# Reshaping a minibinder against the ascorbate-specific PTS EIIA component

The binder covers a surface of loops and helices on the ascorbate-specific PTS system EIIA component from Bacillota. Methionines, leucines and aromatic rings lie there alongside histidines and charged side chains. The binder has 71 residues and four helices. All structures and effects on binding described here come from computation, not measurement.

Target sequence: MISTALNASTIRLNVNAKNWEDAARKAGDLLLKNKSINEEYIESMVQSVHEFGPYIVIAPGIALFHARPESNVYEICLSMLTLQTPVEFGAGDKDPVDLIFALGAIDHDSHLQLMAGLMKVLQDNNLLESIRKAQSVEQVIKLINYKLEE

Starting binder: DRRRAGLVASMIILLLMHSPDMERLARRARREGRGSRAEFIRRIRRFVERRMRGLPPEIRRRAREMLSQLR

Backbone model:
């Protein structure tokens, strides 16, 4: 569930990222530090964008990094950053991006469940604005948990 | 609404892009087409469009818009 995946160790606010690749690596590093993924998964996420373009910019201002897990994802995981200065992905009308997610799933069912939970959050523009304005990770966690309990 | 349709299309594309069938297609294309980027992208678009048949037209249209950003 995303309520357990997003916690104090997987959320960082007002992050300075030099560009989209730096944002990806910073979001992935939270999962690496938790030992949820290895470094190869981070590289796969970055190379996926180099190979296919910015298809992972899924809504205006929002990117969801992920890649095929292979043997590089050890548990369901999700990280989130808000960026101090939005970054360009080359995604046209969806640029610039200030809300970054990185996702790891070990199988198809867990992938779908995580995506479905995230969909509830991302469909709510008022919630997203509150998250962007939040002053602490604790506030973000409370906002998301309240939304998921509706 | 249009935002929801766009988000749904995005999620479906993400799931398809990371499917085993897409991995096989990408590996084959890398062996064959280092100098044929455009052909690689066309194969990906075809793969996704075939898998989205039967979905509502608005979702398919949004998916086409996203696929047009592949380079």
């Amino acid at each position: 569930m995303i309520s357990t995946a997003l916690n104090a160790s997987t959320i960082r606010l007002n992050v300075n990222a030099k560009n989209w690749e730096d944002a990806a690596r910073k979001a992935g590093d939270l999962l690496l530090k938790n030992k949820s993924i290895n470094e190869e998964y981070i590289e796969s996420m970055v190379q996926s964008v180099h190979e296919f373009g910015p298809y992972i910019v899924i809504a205006p201002g929002i990117a969801l990094f992920h890649a095929r897990p292979e043997s590089n994802v050890y548990e369901i995981c999700l990280s989130m950053l808000t960026l101090q200065t939005p970054v360009e992905f080359g995604a046209g009308d969806k640029d610039p991006v200030d809300l970054i997610f990185a996702l790891g799933a070990i199988d198809h069912d867990s992938h779908l469940q995580l995506m479905a939970g995230l969909m509830k959050v991302l469909q709510d523009n008022n919630l997203l604005e509150s998250i962007r304005k939040a002053q602490s990770v604790e506030q973000v966690i409370k906002l998301i948990n309240y939304k998921l309990e509706e | 609404d249009r935002r929801r349709a766009g988000l749904v299309a995005s999620m479906i594309i993400l799931l398809l892009m990371h499917s085993p069938d897409m991995e096989r297609l990408a590996r084959r294309a890398r062996r064959e087409g280092r100098g044929s980027r455009a052909e690689f992208i066309r194969r990906i678009r075809r793969f996704v469009e075939r898998r989205m048949r039967g979905l509502p037209p608005e979702i398919r249209r949004r998916a086409r818009e996203m696929l047009s950003q592949l380079r």

Each variant is made from, and compared with, the current lead, meaning the best design so far. Replacements are always in the binder.

## Met11Asn and His18Ala

Met11Asn with His18Ala ranks far worse than the starting design. In helix 1, Met11 lies against target Met115 and Met119, while His18 hydrogen-bonds to target Tyr55 and His66. The variant cannot be placed reliably on the target. A polar amide probably suits the methionines poorly, and an alanine side chain cannot hydrogen-bond, but either replacement could be responsible.

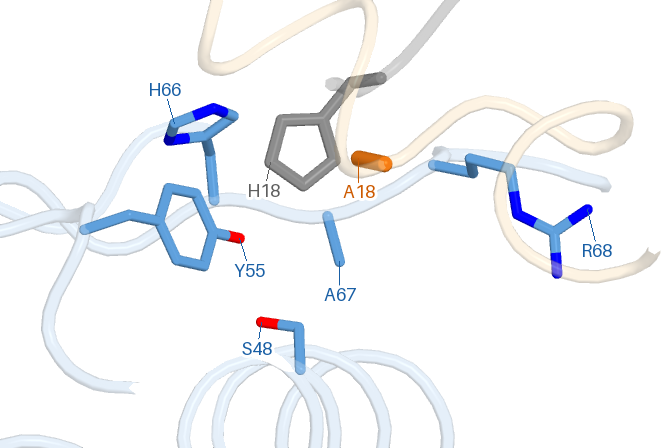
His18Ala near target Tyr55, His66 and Ala67, with the old side chain in gray, the new one in orange and target residues in blue. Each close-up shows one of several predicted models, with close polar atoms joined by dashes; the description keeps to bonds found in a majority of the models.

## Arg3Tyr and Arg37His

Combining Arg3Tyr and Arg37His gives stronger predicted binding, and this variant becomes the current lead. Tyr3, in helix 1, keeps arginine's hydrogen bond to the backbone of target Leu122. It gives up the bond to target Asn125 but adds contact with Ala59 and Pro60, a nonpolar surface suited to a ring. His37, in helix 3, preserves the bond to the backbone of target Glu51 and also rests against that residue. Added packing at either site may explain the gain.

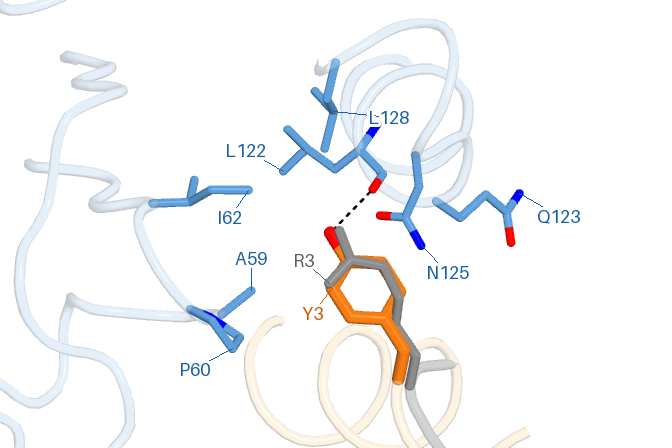
Arg3Tyr beside target Ala59, Pro60, Leu122 and Asn125.

## Met66His

With Met66His, the design ranks far better and takes over as the current lead. Met66, in helix 4, only grazes target Tyr55 and Lys94. Histidine sits against Tyr55 and hydrogen-bonds to its backbone and to Lys94. Its ring can both donate and accept hydrogen bonds, which probably suits these partners. Nearby, binder Gln69 gains contact with target Pro54 and Ala91, and binder Arg71 bonds to the backbone of target Gly90.

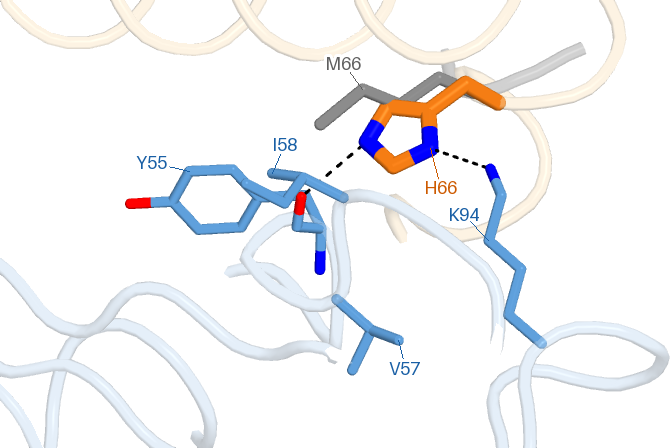
Met66His with target Tyr55, Val57, Ile58 and Lys94.

## Tyr3Ile and Arg4Thr

Predicted binding is weaker with Tyr3Ile and Arg4Thr. Ile3 loses tyrosine's broad packing and its bond to target Leu122, merely brushing Asn125. Thr4 scarcely reaches target Gln123, on which arginine rests. These shorter, branched side chains seem to lack the necessary reach, though their effects cannot be separated.

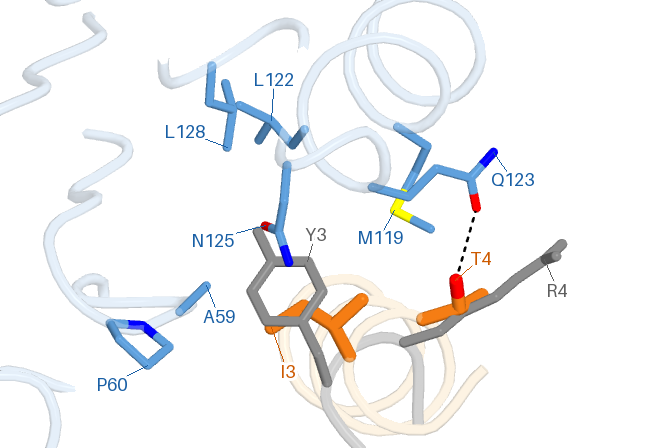
Tyr3Ile and Arg4Thr near target Pro60, Leu122, Gln123 and Asn125.

## Ser10Ala

Ser10Ala ranks about the same, so the current lead stays. Ser10, in helix 1, touches target Ile58 and hydrogen-bonds to its backbone; alanine keeps only the packing. Meanwhile, binder Gln69 trades target Ala91 for hydrogen bonds to Pro54, Val57 and Lys94. Either the serine's bond is worth little or this rearrangement compensates.

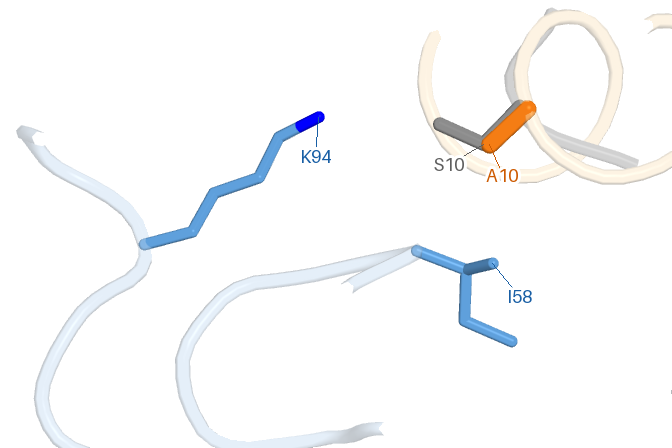
Ser10Ala beside target Ile58 and Lys94.

## Leu7Val and Leu70Tyr

The variant carrying Leu7Val and Leu70Tyr ranks worse. Leu7, in helix 1, fits among target Ile58, Met119, Leu122 and Gln123, and the smaller valine no longer reaches Ile58 or Met119. Tyr70, in the binder's terminal loop, meets target Tyr55 as leucine does. Neighbouring contacts shift in both directions. Underfilling at position 7 is a plausible cause, but it is not isolated.

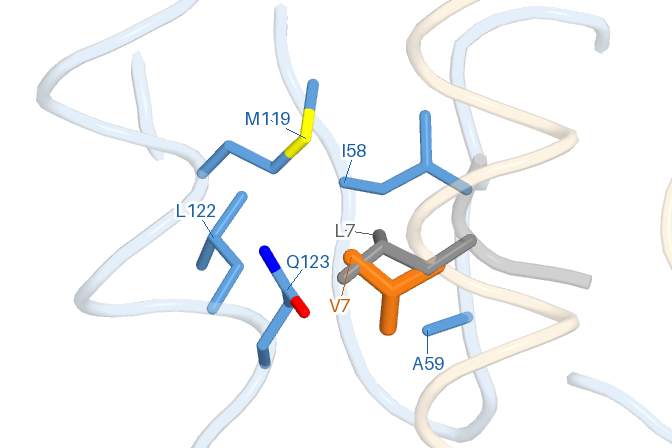
Leu7Val among target Ile58, Met119, Leu122 and Gln123.

## Leu15Glu

Leu15Glu leaves predicted binding essentially unchanged and is not carried forward. Leu15, in helix 1, touches target Leu112 and Met115, whereas glutamate lies against target His111 and hydrogen-bonds to it. A polar interaction apparently makes up for the lost nonpolar ones.

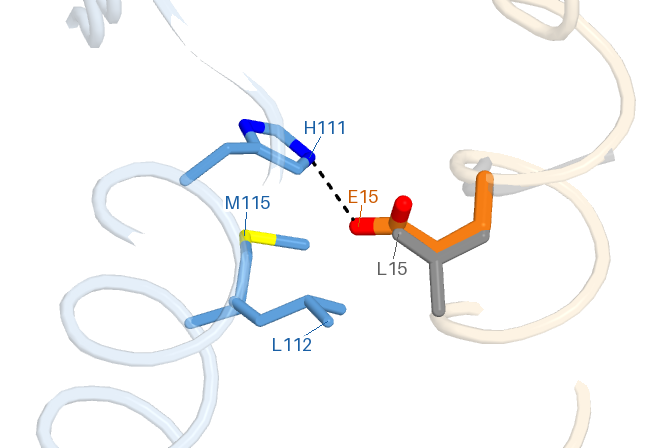
Leu15Glu with target His111, Leu112 and Met115.

## Gly6Val, Leu70Ile and Arg71Lys

Together, Gly6Val, Leu70Ile and Arg71Lys rank worse. Val6, in helix 1, makes only glancing contacts, and Ile70 adds target Phe52 while keeping Tyr55. Lys71 retains the backbone-to-backbone bond with target Phe52 but loses arginine's contact with Pro54 and its bond to Gly90. Arginine's flat, branched tip may offer something that charge alone does not, although the other replacements could contribute.

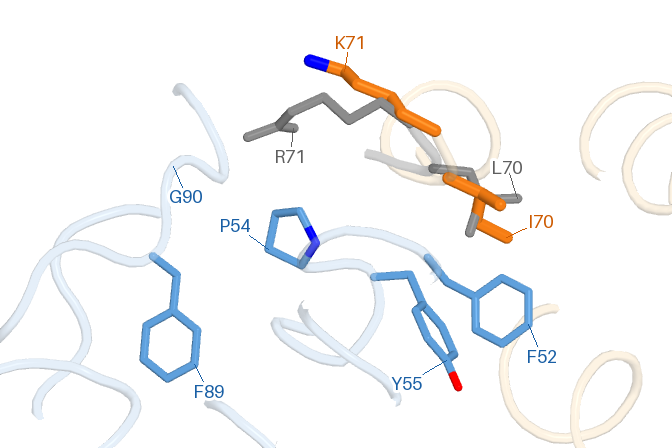
Arg71Lys and Leu70Ile near target Phe52, Pro54, Tyr55 and Gly90.

## Tyr3Arg, Met17Phe and Glu23Arg

Tyr3Arg, Met17Phe and Glu23Arg make predicted binding far weaker. Unlike in the starting design, Arg3 finds no lasting partner. Phe17, in helix 1, keeps methionine's contacts with target Phe52, Tyr55 and Arg68. In helix 2, Glu23 forms a salt bridge with target Arg68, and Arg23 puts a positive charge there instead. Repulsion and the lost tyrosine contacts are both likely costs.

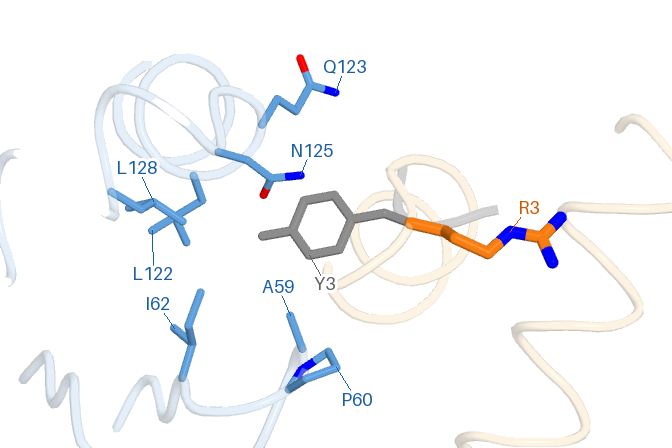
Tyr3Arg beside target Ala59, Pro60, Leu122 and Asn125.

## Ser10Leu and His18Arg

The pairing of Ser10Leu and His18Arg ranks far worse. No dependable bound arrangement emerges, so only the old contacts offer clues. Ser10 sits directly against target Ile58, and His18 lies on target His66 and Ala67 while bonding to Tyr55. A larger side chain at either position might push helix 1 away.

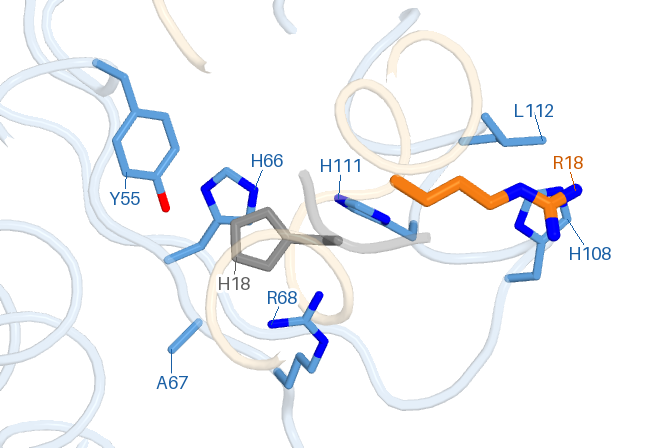
His18Arg, with the variant overlaid on the current lead's pose, near target Tyr55, His66, Arg68 and His111.

## Gly6Phe and His66Glu

Predicted binding is much weaker after Gly6Phe and His66Glu. Phe6 reaches target Pro60, while binder Tyr3 loses that contact. Glu66 forms a salt bridge with target Lys94 but gives up the packing and backbone bond to Tyr55. Charged glutamate cannot donate a hydrogen bond, which may matter here, as may competition between the binder's rings for Pro60.

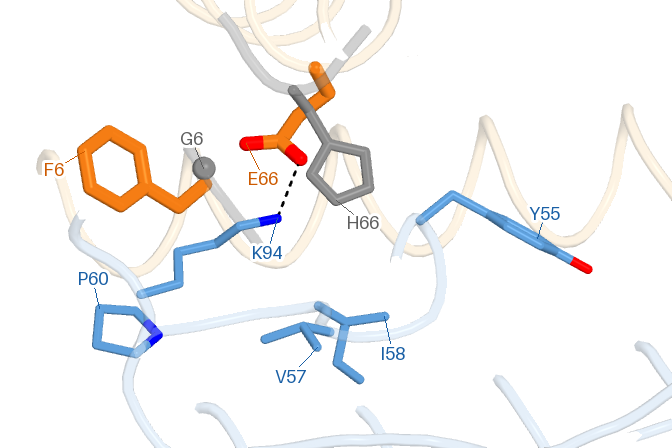
His66Glu and Gly6Phe with target Tyr55, Pro60 and Lys94.

## Leu7Phe

Leu7Phe ranks far worse. Phenylalanine touches the same target residues as leucine, and the only loss is a distant bond from binder Gln69 to the backbone of target Ala91. The contacts do not explain so large a drop. Perhaps a rigid ring fits this space less comfortably.

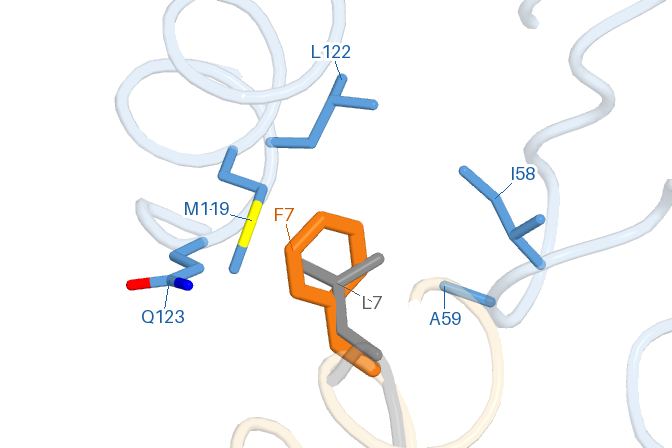
Leu7Phe among target Ile58, Met119, Leu122 and Gln123.

## Arg4Ser and Arg30Lys

Arg4Ser plus Arg30Lys yields weaker predicted binding. Ser4 loses arginine's contact with target Gln123, and Lys30, in helix 2, does not maintain the salt bridge to target Glu51 despite its charge. Binder Tyr3 also slips from target Ala59 and Pro60 toward Met119 and loses its bond to Leu122. Arginine's length may be useful at either replaced position.

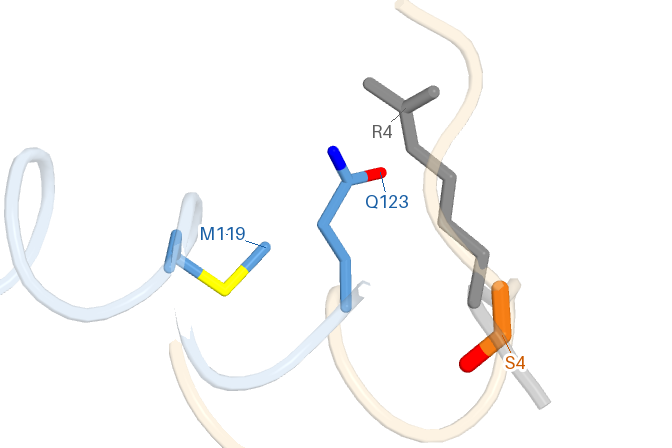
Arg4Ser near target Met119 and Gln123.

## Ser10Ala, Met22Phe and Phe47Trp

The combination of Ser10Ala, Met22Phe and Phe47Trp ranks better and becomes the current lead. Ala10 again keeps contact with target Ile58 without the hydrogen bond. In helix 2, Met22 only skims target Arg68, whereas Phe22 settles against target Phe52. Position 47, in helix 3, has no consistent target contact before or after. Since Ser10Ala alone is neutral, the new aromatic pairing is an attractive explanation, but Trp47 could also act through the binder's fold.

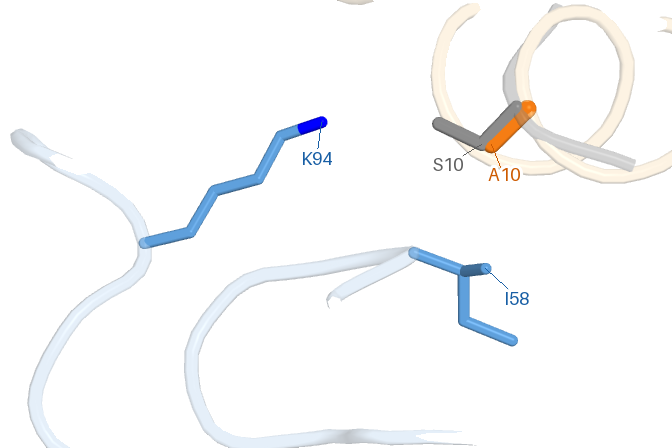
Ser10Ala with target Ile58 and Lys94.

## Leu7Trp and Phe22Tyr

With Leu7Trp and Phe22Tyr, the design ranks far worse. Its position on the target is too uncertain for new contacts to be read. Tryptophan probably overfills leucine's space between target Ile58 and Leu122, in line with Leu7Phe. A cost from adding a hydroxyl near target Phe52 cannot be excluded.

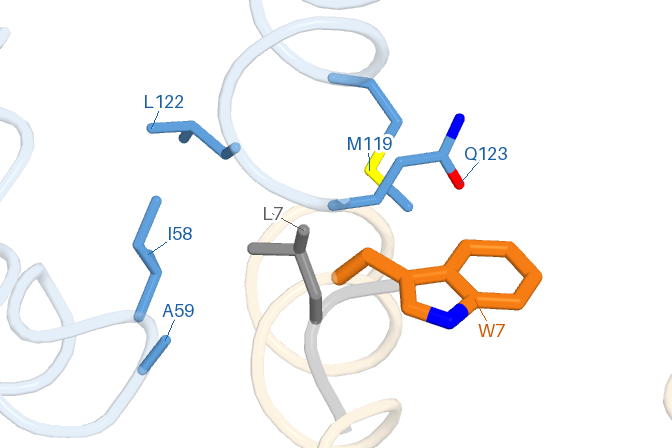
Leu7Trp, with the variant overlaid on the current lead's pose, among target Ile58, Met119, Leu122 and Gln123.

## Glu23Asp

Glu23Asp makes predicted binding far weaker. In the current lead, Glu23 lies against target Arg68. The shorter aspartate forms a salt bridge with that arginine, while binder Phe40 loses contact with target Glu51. These changes do not account for the size of the decline, and they show that a modelled salt bridge is no guarantee of improvement.

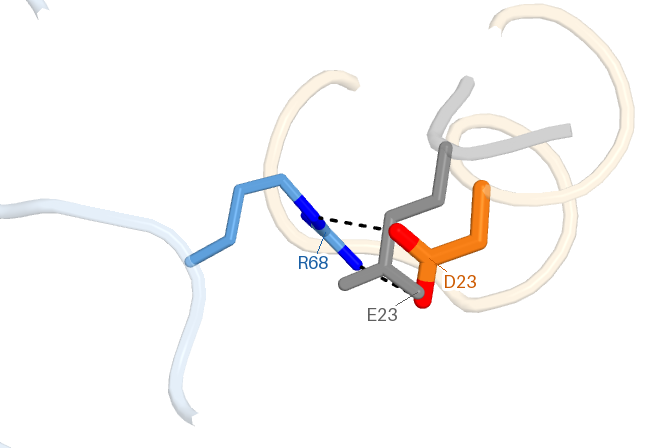
Glu23Asp beside target Arg68.

## The resulting design

The best design overall carries Arg3Tyr, Ser10Ala, Met22Phe, Arg37His, Phe47Trp and Met66His. It ranks far better than the start, and its interface is predicted with confidence.

Final binder: DRYRAGLVAAMIILLLMHSPDFERLARRARREGRGSHAEFIRRIRRWVERRMRGLPPEIRRRAREHLSQLR

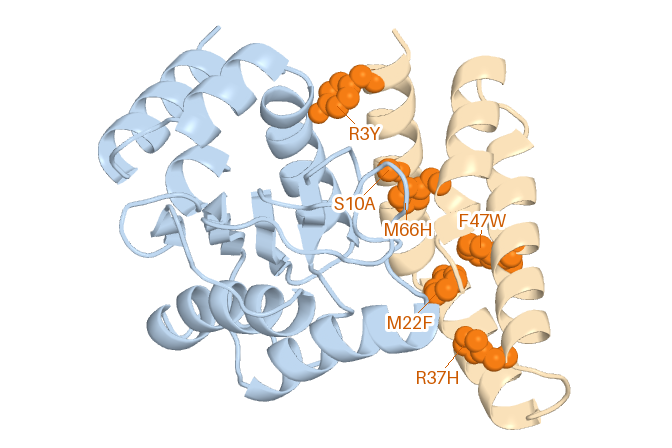
The final complex, with the target in pale blue, the binder in pale orange and side chains that differ from the start as orange spheres.

## What this target wants from a binder

The predictions favor a nonpolar face on helix 1, with binder Leu7, Met11 and Leu14 covering the target around Ile58, Met115 and Met119. Leucine appears to be the size that position 7 needs. Position 10 accepts small serine or alanine, and position 15 tolerates leucine or glutamate. Binder Met17, Phe22, Phe40, Ile41 and Ile44 form another nonpolar cluster around target Phe52.

The clearest single gain is histidine at binder position 66, which hydrogen-bonds to target Lys94 and the Tyr55 backbone. Glutamate is strongly preferred to aspartate at position 23, opposite target Arg68. Evidence from combined replacements also favors Tyr3 against target Pro60, and long arginines at positions 4, 30 and 71, reaching target Gln123, Glu51 and Gly90 respectively.

The predictions argue against aromatic rings at position 7. Less directly, they discourage shortening positions 3 and 4, placing positive charge beside target Arg68, pairing a polar residue at 11 with alanine at 18, or enlarging positions 10 and 18 together.